# Ribonuclease P protein component and its binder, one mutation at a time

The target is the bacterial ribonuclease P protein component.

Target sequence: MLPREERLCRRDDFLRLQKKGKMFRSRLLRLVVAPAPDEQRLAGFTVSKRISKKATERNRIKRRLRAAYRCFYPQVAKGVFLLFIAQDAIRDAGFEEIQRQIDRLLREAGLTTGAYAGTSVRTSD

Starting binder sequence: SPPSEEELREMLEELLFRILRKMGVNSSRVKEAIRMYSNENLIEHAKEILEVLKDEGNPKFKEDIKELERLIKELEEAVKASQ

Neither the complexes nor the binding outcomes below are measured; both are predictions computed from models of the target and binder together.

## Helix 3 and the target's arginines

The starting design is the first running best. In its helix 3, Val52 rests against the target's Arg64. Is the Val52 to Leu variant a stronger binder than the running best?

No, it is predicted to be much weaker. Leu52 still meets Arg64 and adds the target's Phe95, but nearby Glu48 loses its contact with the target's Ala67. Leucine is slightly larger than valine, so it may crowd a close fit, though the contacts alone hardly account for so large a drop.

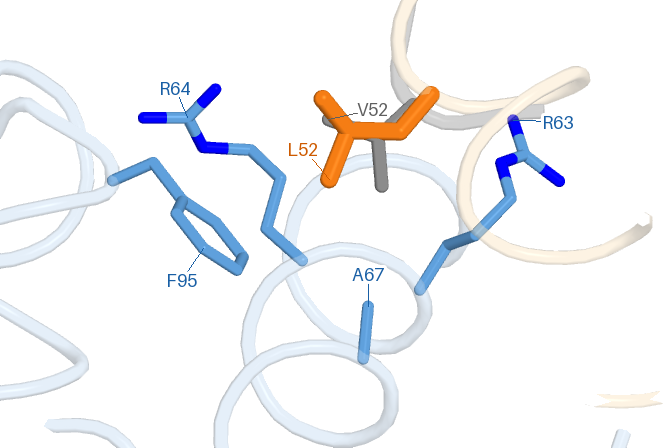
Val52 to Leu beside the target's Arg63, Arg64, Ala67 and Phe95, with the old side chain gray, the new one orange and the target's residues blue. In every panel, a dashed line is a polar contact in that particular model; the text counts only contacts that most of the models share.

The next variant carries two mutations, Val30 to Ala and Glu48 to Lys. Val30, in helix 2, sits on the target's Cys71 and Phe72. Glu48, in helix 3, lies over Ala67 and Arg70 and forms a salt bridge with Arg70. Following Val30 to Ala and Glu48 to Lys, how does the binder compare with the running best in its binding to the target?

It is predicted to bind worse. Ala30 makes only slight contact with Cys71, Phe72 and Gln99. Lys48 stays against Ala67 and Arg70, but the salt bridge is gone. A few contacts appear elsewhere, including the binder's Val52 with the target's Phe95, without rescuing the prediction. A likely reason is that lysine brings positive charge to an already positive arginine, while alanine covers less nonpolar surface; the two effects can't be separated here.

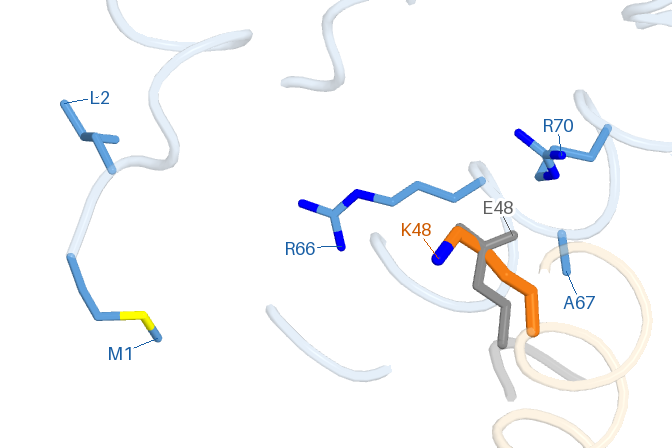
Glu48 to Lys, from the variant that also carries Val30 to Ala, near the target's Met1, Leu2, Arg66, Ala67 and Arg70.

Now three mutations arrive together: Val25 to Ser, Glu48 to Tyr and Asp55 to Glu. Val25, in a loop, covers the target's Phe95, Glu96 and Gln99. Glu48 has its salt bridge with Arg70, and Asp55, further along helix 3, touches Arg60 and pairs with Arg63. Verdict on Val25 to Ser, Glu48 to Tyr and Asp55 to Glu?

Detrimental, and strongly so, by prediction. The model offers no arrangement it trusts, so there are no new contacts to read. Serine gives up nonpolar surface and tyrosine gives up a negative charge, and either loss could plausibly hurt. Glutamate keeps the charge of aspartate, but its own effect is hidden in the group.

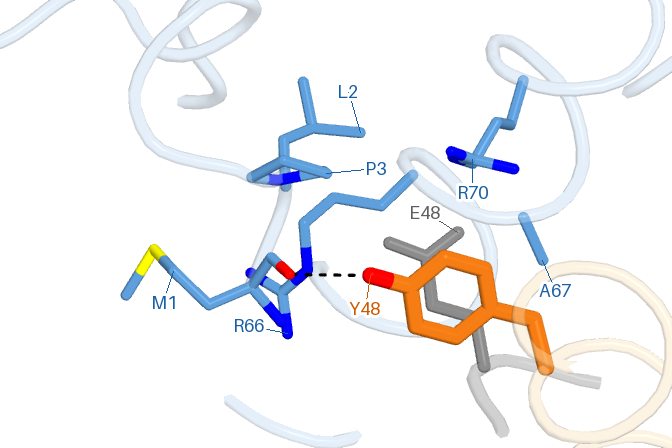
Glu48 to Tyr, from the variant with Val25 to Ser and Asp55 to Glu, near the target's Met1, Leu2, Pro3, Arg66, Ala67 and Arg70.

Asp55 can also be tested by itself, starting from the same contacts with the target's Arg60 and Arg63. Is the Asp55 to Leu variant a stronger binder than the running best?

No, weaker, according to the prediction. Leu55 only grazes Arg60 and Arg63. Elsewhere, the binder's Leu20 gains Cys71, while its Tyr37 loses a hydrogen bond to Arg70. The probable cause is simple: leucine has no charge with which to answer Arg63.

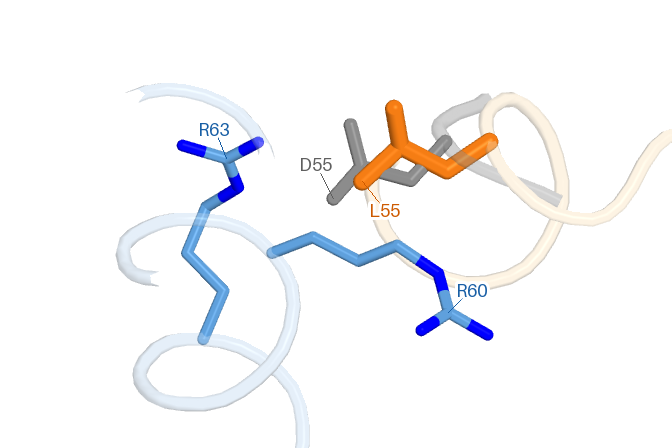
Asp55 to Leu beside the target's Arg60 and Arg63.

## The loop at Tyr37 and the residues around it

Tyr37 sits in the loop between helices 2 and 3. It hydrogen-bonds to Arg70 of the target, including that residue's backbone, and lies against Arg70, Tyr73 and Pro74. One variant changes it along with Asp55, the partner of Arg63. Following Tyr37 to Trp and Asp55 to Tyr, how does the binder compare with the running best in its binding to the target?

It is expected to bind much worse. No dependable placement emerges for either new side chain. Tyrosine at 55, like leucine before it, lacks the negative charge that pairs with Arg63, which probably contributes. Whether the bulkier tryptophan does harm of its own is left open.

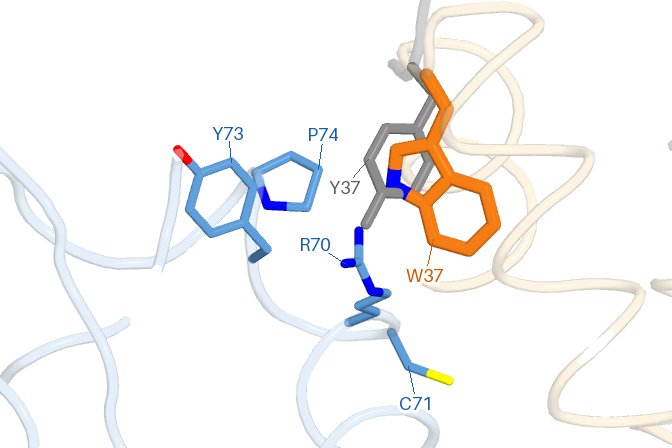
Tyr37 to Trp, from the variant with Asp55 to Tyr, near the target's Arg70, Cys71, Tyr73 and Pro74.

Another variant combines Arg29 to Asn, Tyr37 to Ala and Glu48 to Lys. Arg29, in helix 2, forms a salt bridge with the target's Asp103, hydrogen-bonds to Thr112 and lies along Arg107 despite the like charge. Tyr37 and Glu48 both engage Arg70. Verdict on Arg29 to Asn, Tyr37 to Ala and Glu48 to Lys?

Detrimental by a wide margin, as predicted. The modelled complex is too uncertain to show what the new residues touch. Charge offers a reasonable guess: asparagine can't form the salt bridge with Asp103, and lysine faces Arg70 with the wrong sign. The share due to each mutation, alanine included, is unknown.

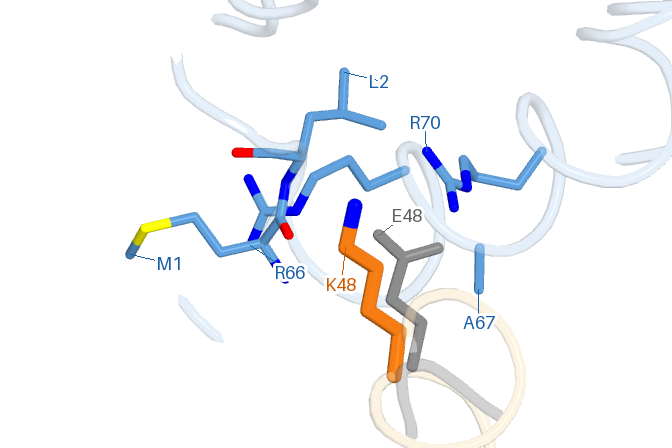
Glu48 to Lys, from the variant with Arg29 to Asn and Tyr37 to Ala, laid onto the earlier design's pose near the target's Met1, Leu2, Arg66, Ala67 and Arg70.

Tyr37 to Ala returns with different company: Glu48 to Asp and Glu51 to Arg. Glu51, in helix 3, rests on the target's Arg63, while Tyr37 and Glu48 keep the Arg70 contacts already described. Is the Tyr37 to Ala, Glu48 to Asp and Glu51 to Arg variant a stronger binder than the running best?

Yes, stronger, by prediction, so all three mutations carry forward in a new running best. Ala37 keeps only a light touch on Pro74. Asp48 now forms salt bridges with both Arg66 and Arg70, and lies against Arg66 and Ala67. Arg51 still rests on Arg63, now with like charges close together. Around them, the binder's Met36 reaches Gln75, Asn41 reaches Tyr73 and Ile49 reaches Phe95. The added pairing at Asp48 is a plausible source of the gain, but the mutations came as a set.

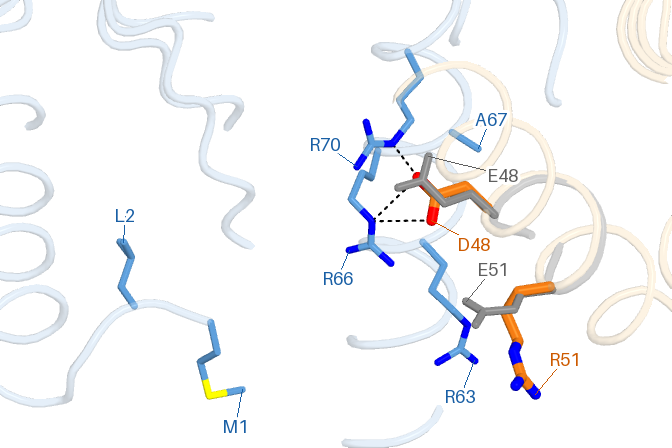
Glu48 to Asp and Glu51 to Arg, from the variant with Tyr37 to Ala, near the target's Met1, Leu2, Arg63, Arg66, Ala67 and Arg70.

## The start of helix 2 and the start of helix 3

In the new running best, Arg29 keeps its salt bridge with Asp103 and lies on Arg107 and Ala115. Asp48 pairs with Arg66 and Arg70, and Asp55 with Arg63. The next variant alters all three binder residues. Following Arg29 to Asp, Asp48 to Asn and Asp55 to Phe, how does the binder compare with the running best in its binding to the target?

It is predicted to bind far worse, and the model can't place the new side chains reliably. Every one of these mutations removes a charge that was matched by an opposite one on the target, and Asp29 would also bring negative charge towards Asp103. That is a likely explanation for the group, not for any single member.

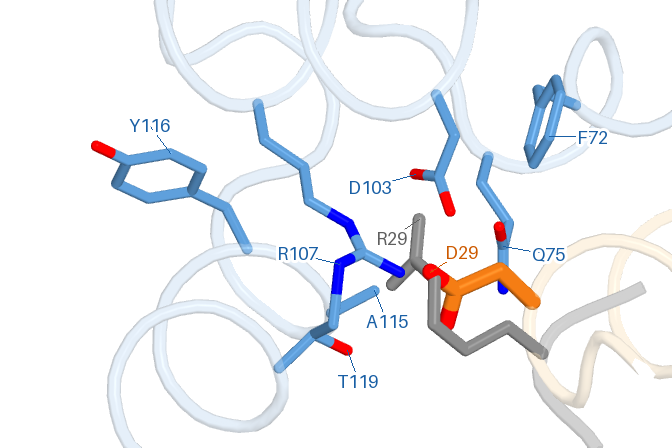
Arg29 to Asp, from the variant with Asp48 to Asn and Asp55 to Phe, laid onto the earlier design's pose near the target's Phe72, Gln75, Asp103, Arg107, Ala115, Tyr116 and Thr119.

Ser28, beside Arg29, has no steady contact with the target. Asn41, near the start of helix 3, lies against the target's Tyr73. Verdict on Ser28 to Glu and Asn41 to Glu?

Detrimental, with a large predicted loss. The model gives no trustworthy view of either glutamate, and the earlier contacts don't explain the size of the drop.

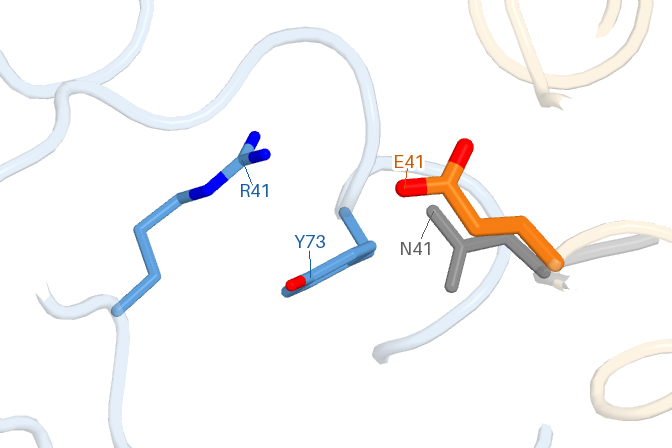
Asn41 to Glu, from the variant with Ser28 to Glu, laid onto the earlier design's pose near the target's Arg41 and Tyr73.

The same change at Asn41 can be made without touching Ser28. Is the Asn41 to Glu variant a stronger binder than the running best?

No, it is predicted to be much weaker. In this running best, then, the mutation is harmful even without Glu28. Again the modelled interface is too unsettled to show why.

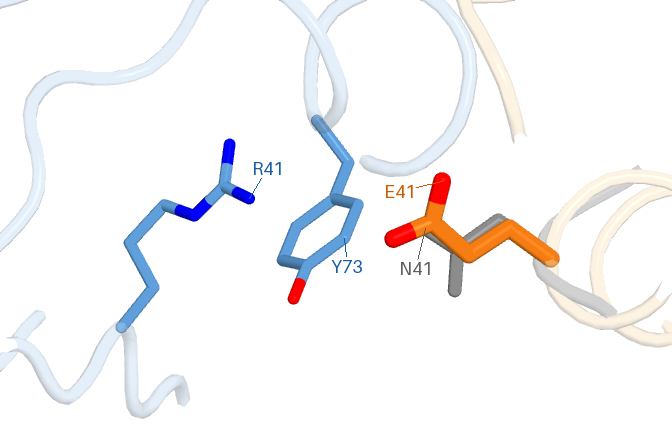
Asn41 to Glu alone, laid onto the earlier design's pose near the target's Arg41 and Tyr73.

Attention returns to Arg29 and its salt bridge with Asp103, this time alongside Glu44, a helix 3 residue that just reaches the target's Arg70. Following Arg29 to Leu and Glu44 to Gln, how does the binder compare with the running best in its binding to the target?

It is expected to bind worse. Leu29 turns up against Gln75, and Gln44 lies on Pro3 and Arg70. The extra contact at 44 doesn't make up the difference. Leucine can't pair with Asp103, which probably matters, although two mutations were made.

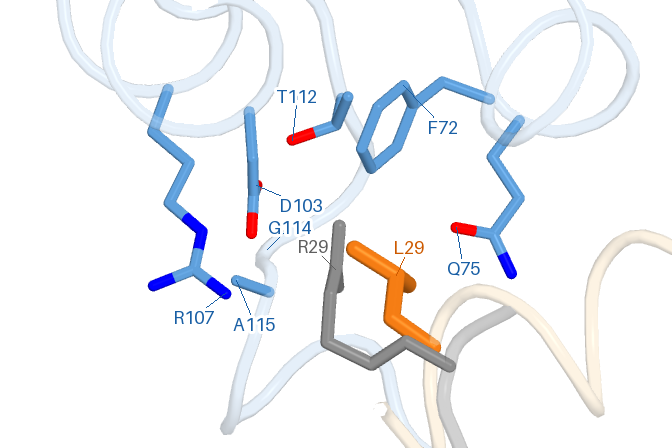
Arg29 to Leu, from the variant with Glu44 to Gln, near the target's Phe72, Gln75, Asp103, Arg107, Thr112, Gly114 and Ala115.

## His45 and Arg51 on helix 3

His45 lies on the target's Arg70 and Cys71. Verdict on His45 to Ile?

Detrimental, and heavily so in the prediction. Ile45 keeps Arg70 but loses Cys71. The binder's Arg29 gains contact with Asp103 and a hydrogen bond to Thr112, yet its Met36 lets go of Pro74 and Gln75. The lost packing around Cys71 and Pro74 is the likeliest visible cause.

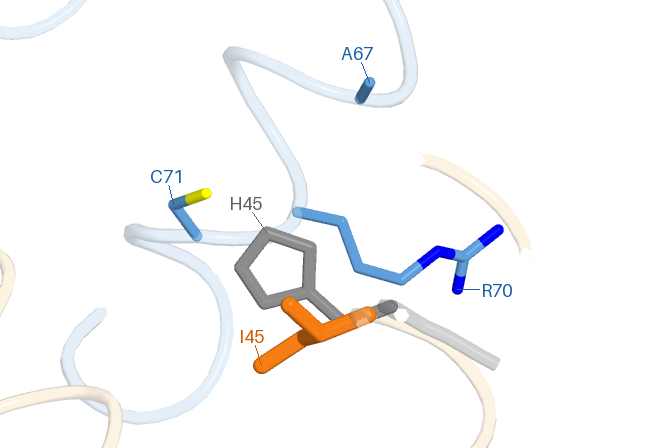
His45 to Ile near the target's Ala67, Arg70 and Cys71.

Arg51, carried since the first change of running best, still sits against Arg63 with the same charge. Is the Arg51 to Glu variant a stronger binder than the running best?

Yes, stronger, the prediction says, and Glu51 carries forward. This restores the starting residue while keeping Ala37 and Asp48. Glu51 rests on Arg63 and forms a salt bridge with Arg66. Swapping a like charge for an opposite one is the natural explanation, and it suggests that the earlier gain came despite Arg51.

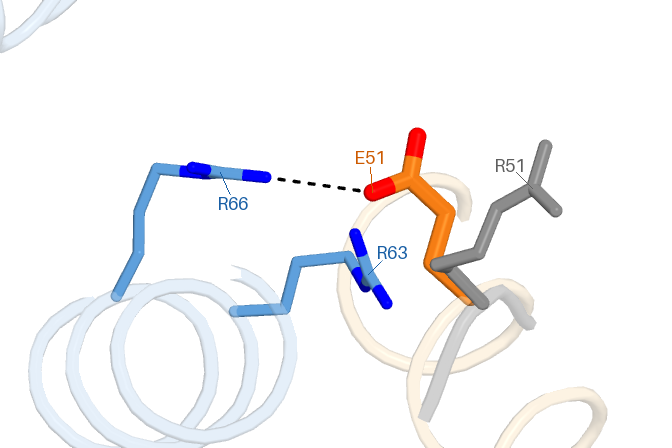
Arg51 to Glu beside the target's Arg63 and Arg66.

## Helix 2 against Cys71, and Asn41 with its neighbours

Ala33, in helix 2, lies on the target's Pro74 and Gln75, and Asn41 still lies on Tyr73. The next variant changes both. Following Ala33 to Ser and Asn41 to Glu, how does the binder compare with the running best in its binding to the target?

It is predicted to bind better, and both mutations are kept. Ser33's side chain hydrogen-bonds to the backbone of Cys71 and keeps touching Gln75. Glu41 forms a salt bridge with the target's Arg41 while staying on Tyr73. Nearby, the binder's Val30 reaches Gln99, and the side chain of His45 hydrogen-bonds to the backbone of Ala67. The new polar and charged pairings probably help. Glu41 did badly when Arg51 was present and Ser33 was not; which difference matters is unresolved.

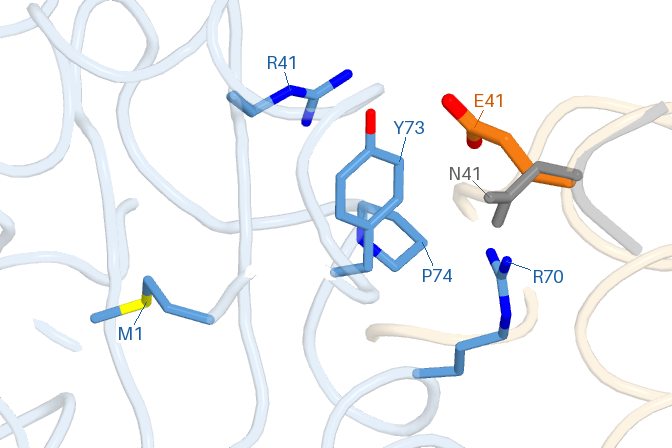
Asn41 to Glu, from the variant with Ala33 to Ser, near the target's Met1, Arg41, Arg70, Tyr73 and Pro74.

Three binder residues change next. Val30 covers Cys71, Phe72 and Gln99; Glu44 barely meets Arg70; Asp48 lies on Arg66, Ala67 and Arg70 and pairs with both arginines. Verdict on Val30 to Gln, Glu44 to Met and Asp48 to His?

Detrimental, with a big loss predicted and no reliable new contacts. Glutamine is a polar replacement on a largely nonpolar patch, and histidine lacks aspartate's negative charge. Both are credible reasons, but neither is isolated.

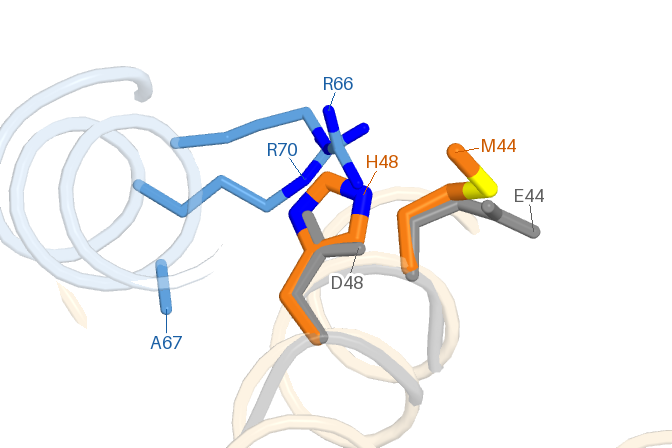
Asp48 to His and Glu44 to Met, from the variant with Val30 to Gln, laid onto the earlier design's pose near the target's Arg66, Ala67 and Arg70.

## His45 beside Ala67 and Cys71

His45 now has its side-chain hydrogen bond to the backbone of Ala67 as well as its contacts with Arg70 and Cys71. Is the His45 to Asp variant a stronger binder than the running best?

No, much weaker, by prediction, and the complex is not modelled with confidence. Aspartate is smaller than histidine, so it probably covers this surface less well; a negative charge near Arg70 is evidently not enough.

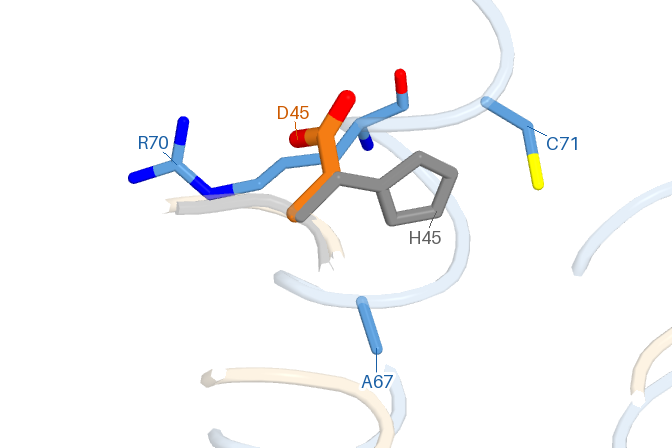
His45 to Asp, laid onto the earlier design's pose near the target's Ala67, Arg70 and Cys71.

Isoleucine gets another look at this position, paired with a change at Lys80, a helix 4 residue with no steady contact with the target. Following His45 to Ile and Lys80 to Arg, how does the binder compare with the running best in its binding to the target?

It is predicted to bind comparably, so neither mutation is carried forward. Ile45 lies on Arg70, Cys71 and Pro74, but the hydrogen bond to Ala67 is gone. The binder's Glu44 gains Arg70 and its Val30 loses Cys71. Arg80 remains without steady contact. Here isoleucine keeps Cys71, unlike in the earlier attempt, and this packing may offset the lost hydrogen bond.

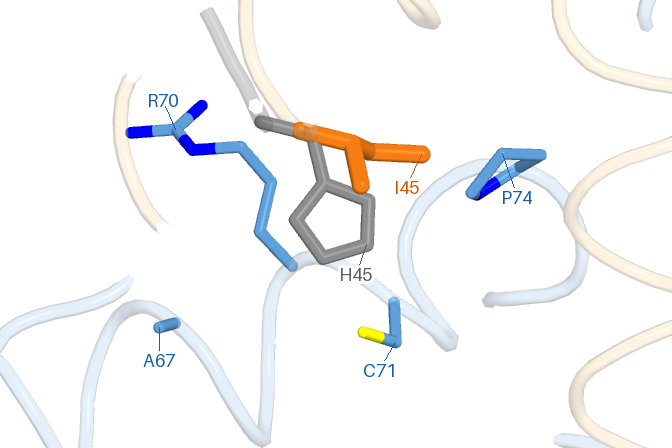
His45 to Ile, from the variant with Lys80 to Arg, near the target's Ala67, Arg70, Cys71 and Pro74.

## The complete interface

The overall best is the variant that brought in Ser33 and Glu41. It differs from the starting design by Ala33 to Ser, Tyr37 to Ala, Asn41 to Glu and Glu48 to Asp, and is predicted to bind far more strongly.

Best binder sequence: SPPSEEELREMLEELLFRILRKMGVNSSRVKESIRMASNEELIEHAKDILEVLKDEGNPKFKEDIKELERLIKELEEAVKASQ

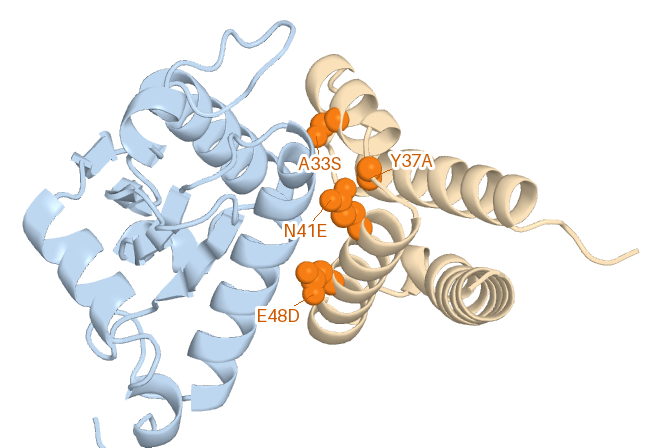
The whole final complex, with the target pale blue, the binder pale orange and the side chains that differ from the start shown as orange spheres.

## What this target wants from a binder

The predictions favor negative charge along helix 3, facing the target's arginines. Asp48 serves Arg66 and Arg70, and variants with lysine, tyrosine, asparagine or histidine at 48 all fare worse, though always in company. At 51, glutamate beats arginine in a direct swap. At 55, aspartate beats leucine directly. Glu56, which pairs with Arg64, is untested.

Charge has to match its surroundings, though. Arg29 suits Asp103, and every variant that replaces it does worse, always with other changes present. Glu41 pairs with the target's Arg41 in the best design but fails in an earlier one, so its value depends on context.

Nonpolar surface belongs at Val25 and Val30, over Phe95, Cys71 and Phe72, although the evidence there comes only from combined changes. Met23, Met36 and Ile49 add similar contacts but were never varied. Val52 is better left alone: leucine in its place is predicted to cost a great deal.

At 45, histidine is the safer choice. Aspartate does badly, while isoleucine ranges from poor to equivalent depending on the rest of the binder. Ser33 looks useful for its hydrogen bond to Cys71, but it arrived together with Glu41. Ala37 is acceptable in the best design, even though it gives up most of tyrosine's contacts, a reminder that more contact at one position need not mean stronger predicted binding.

Above all, avoid placing positive charge against the arginine-rich helix, removing the charges that pair with it, or putting polar side chains over the nonpolar patch.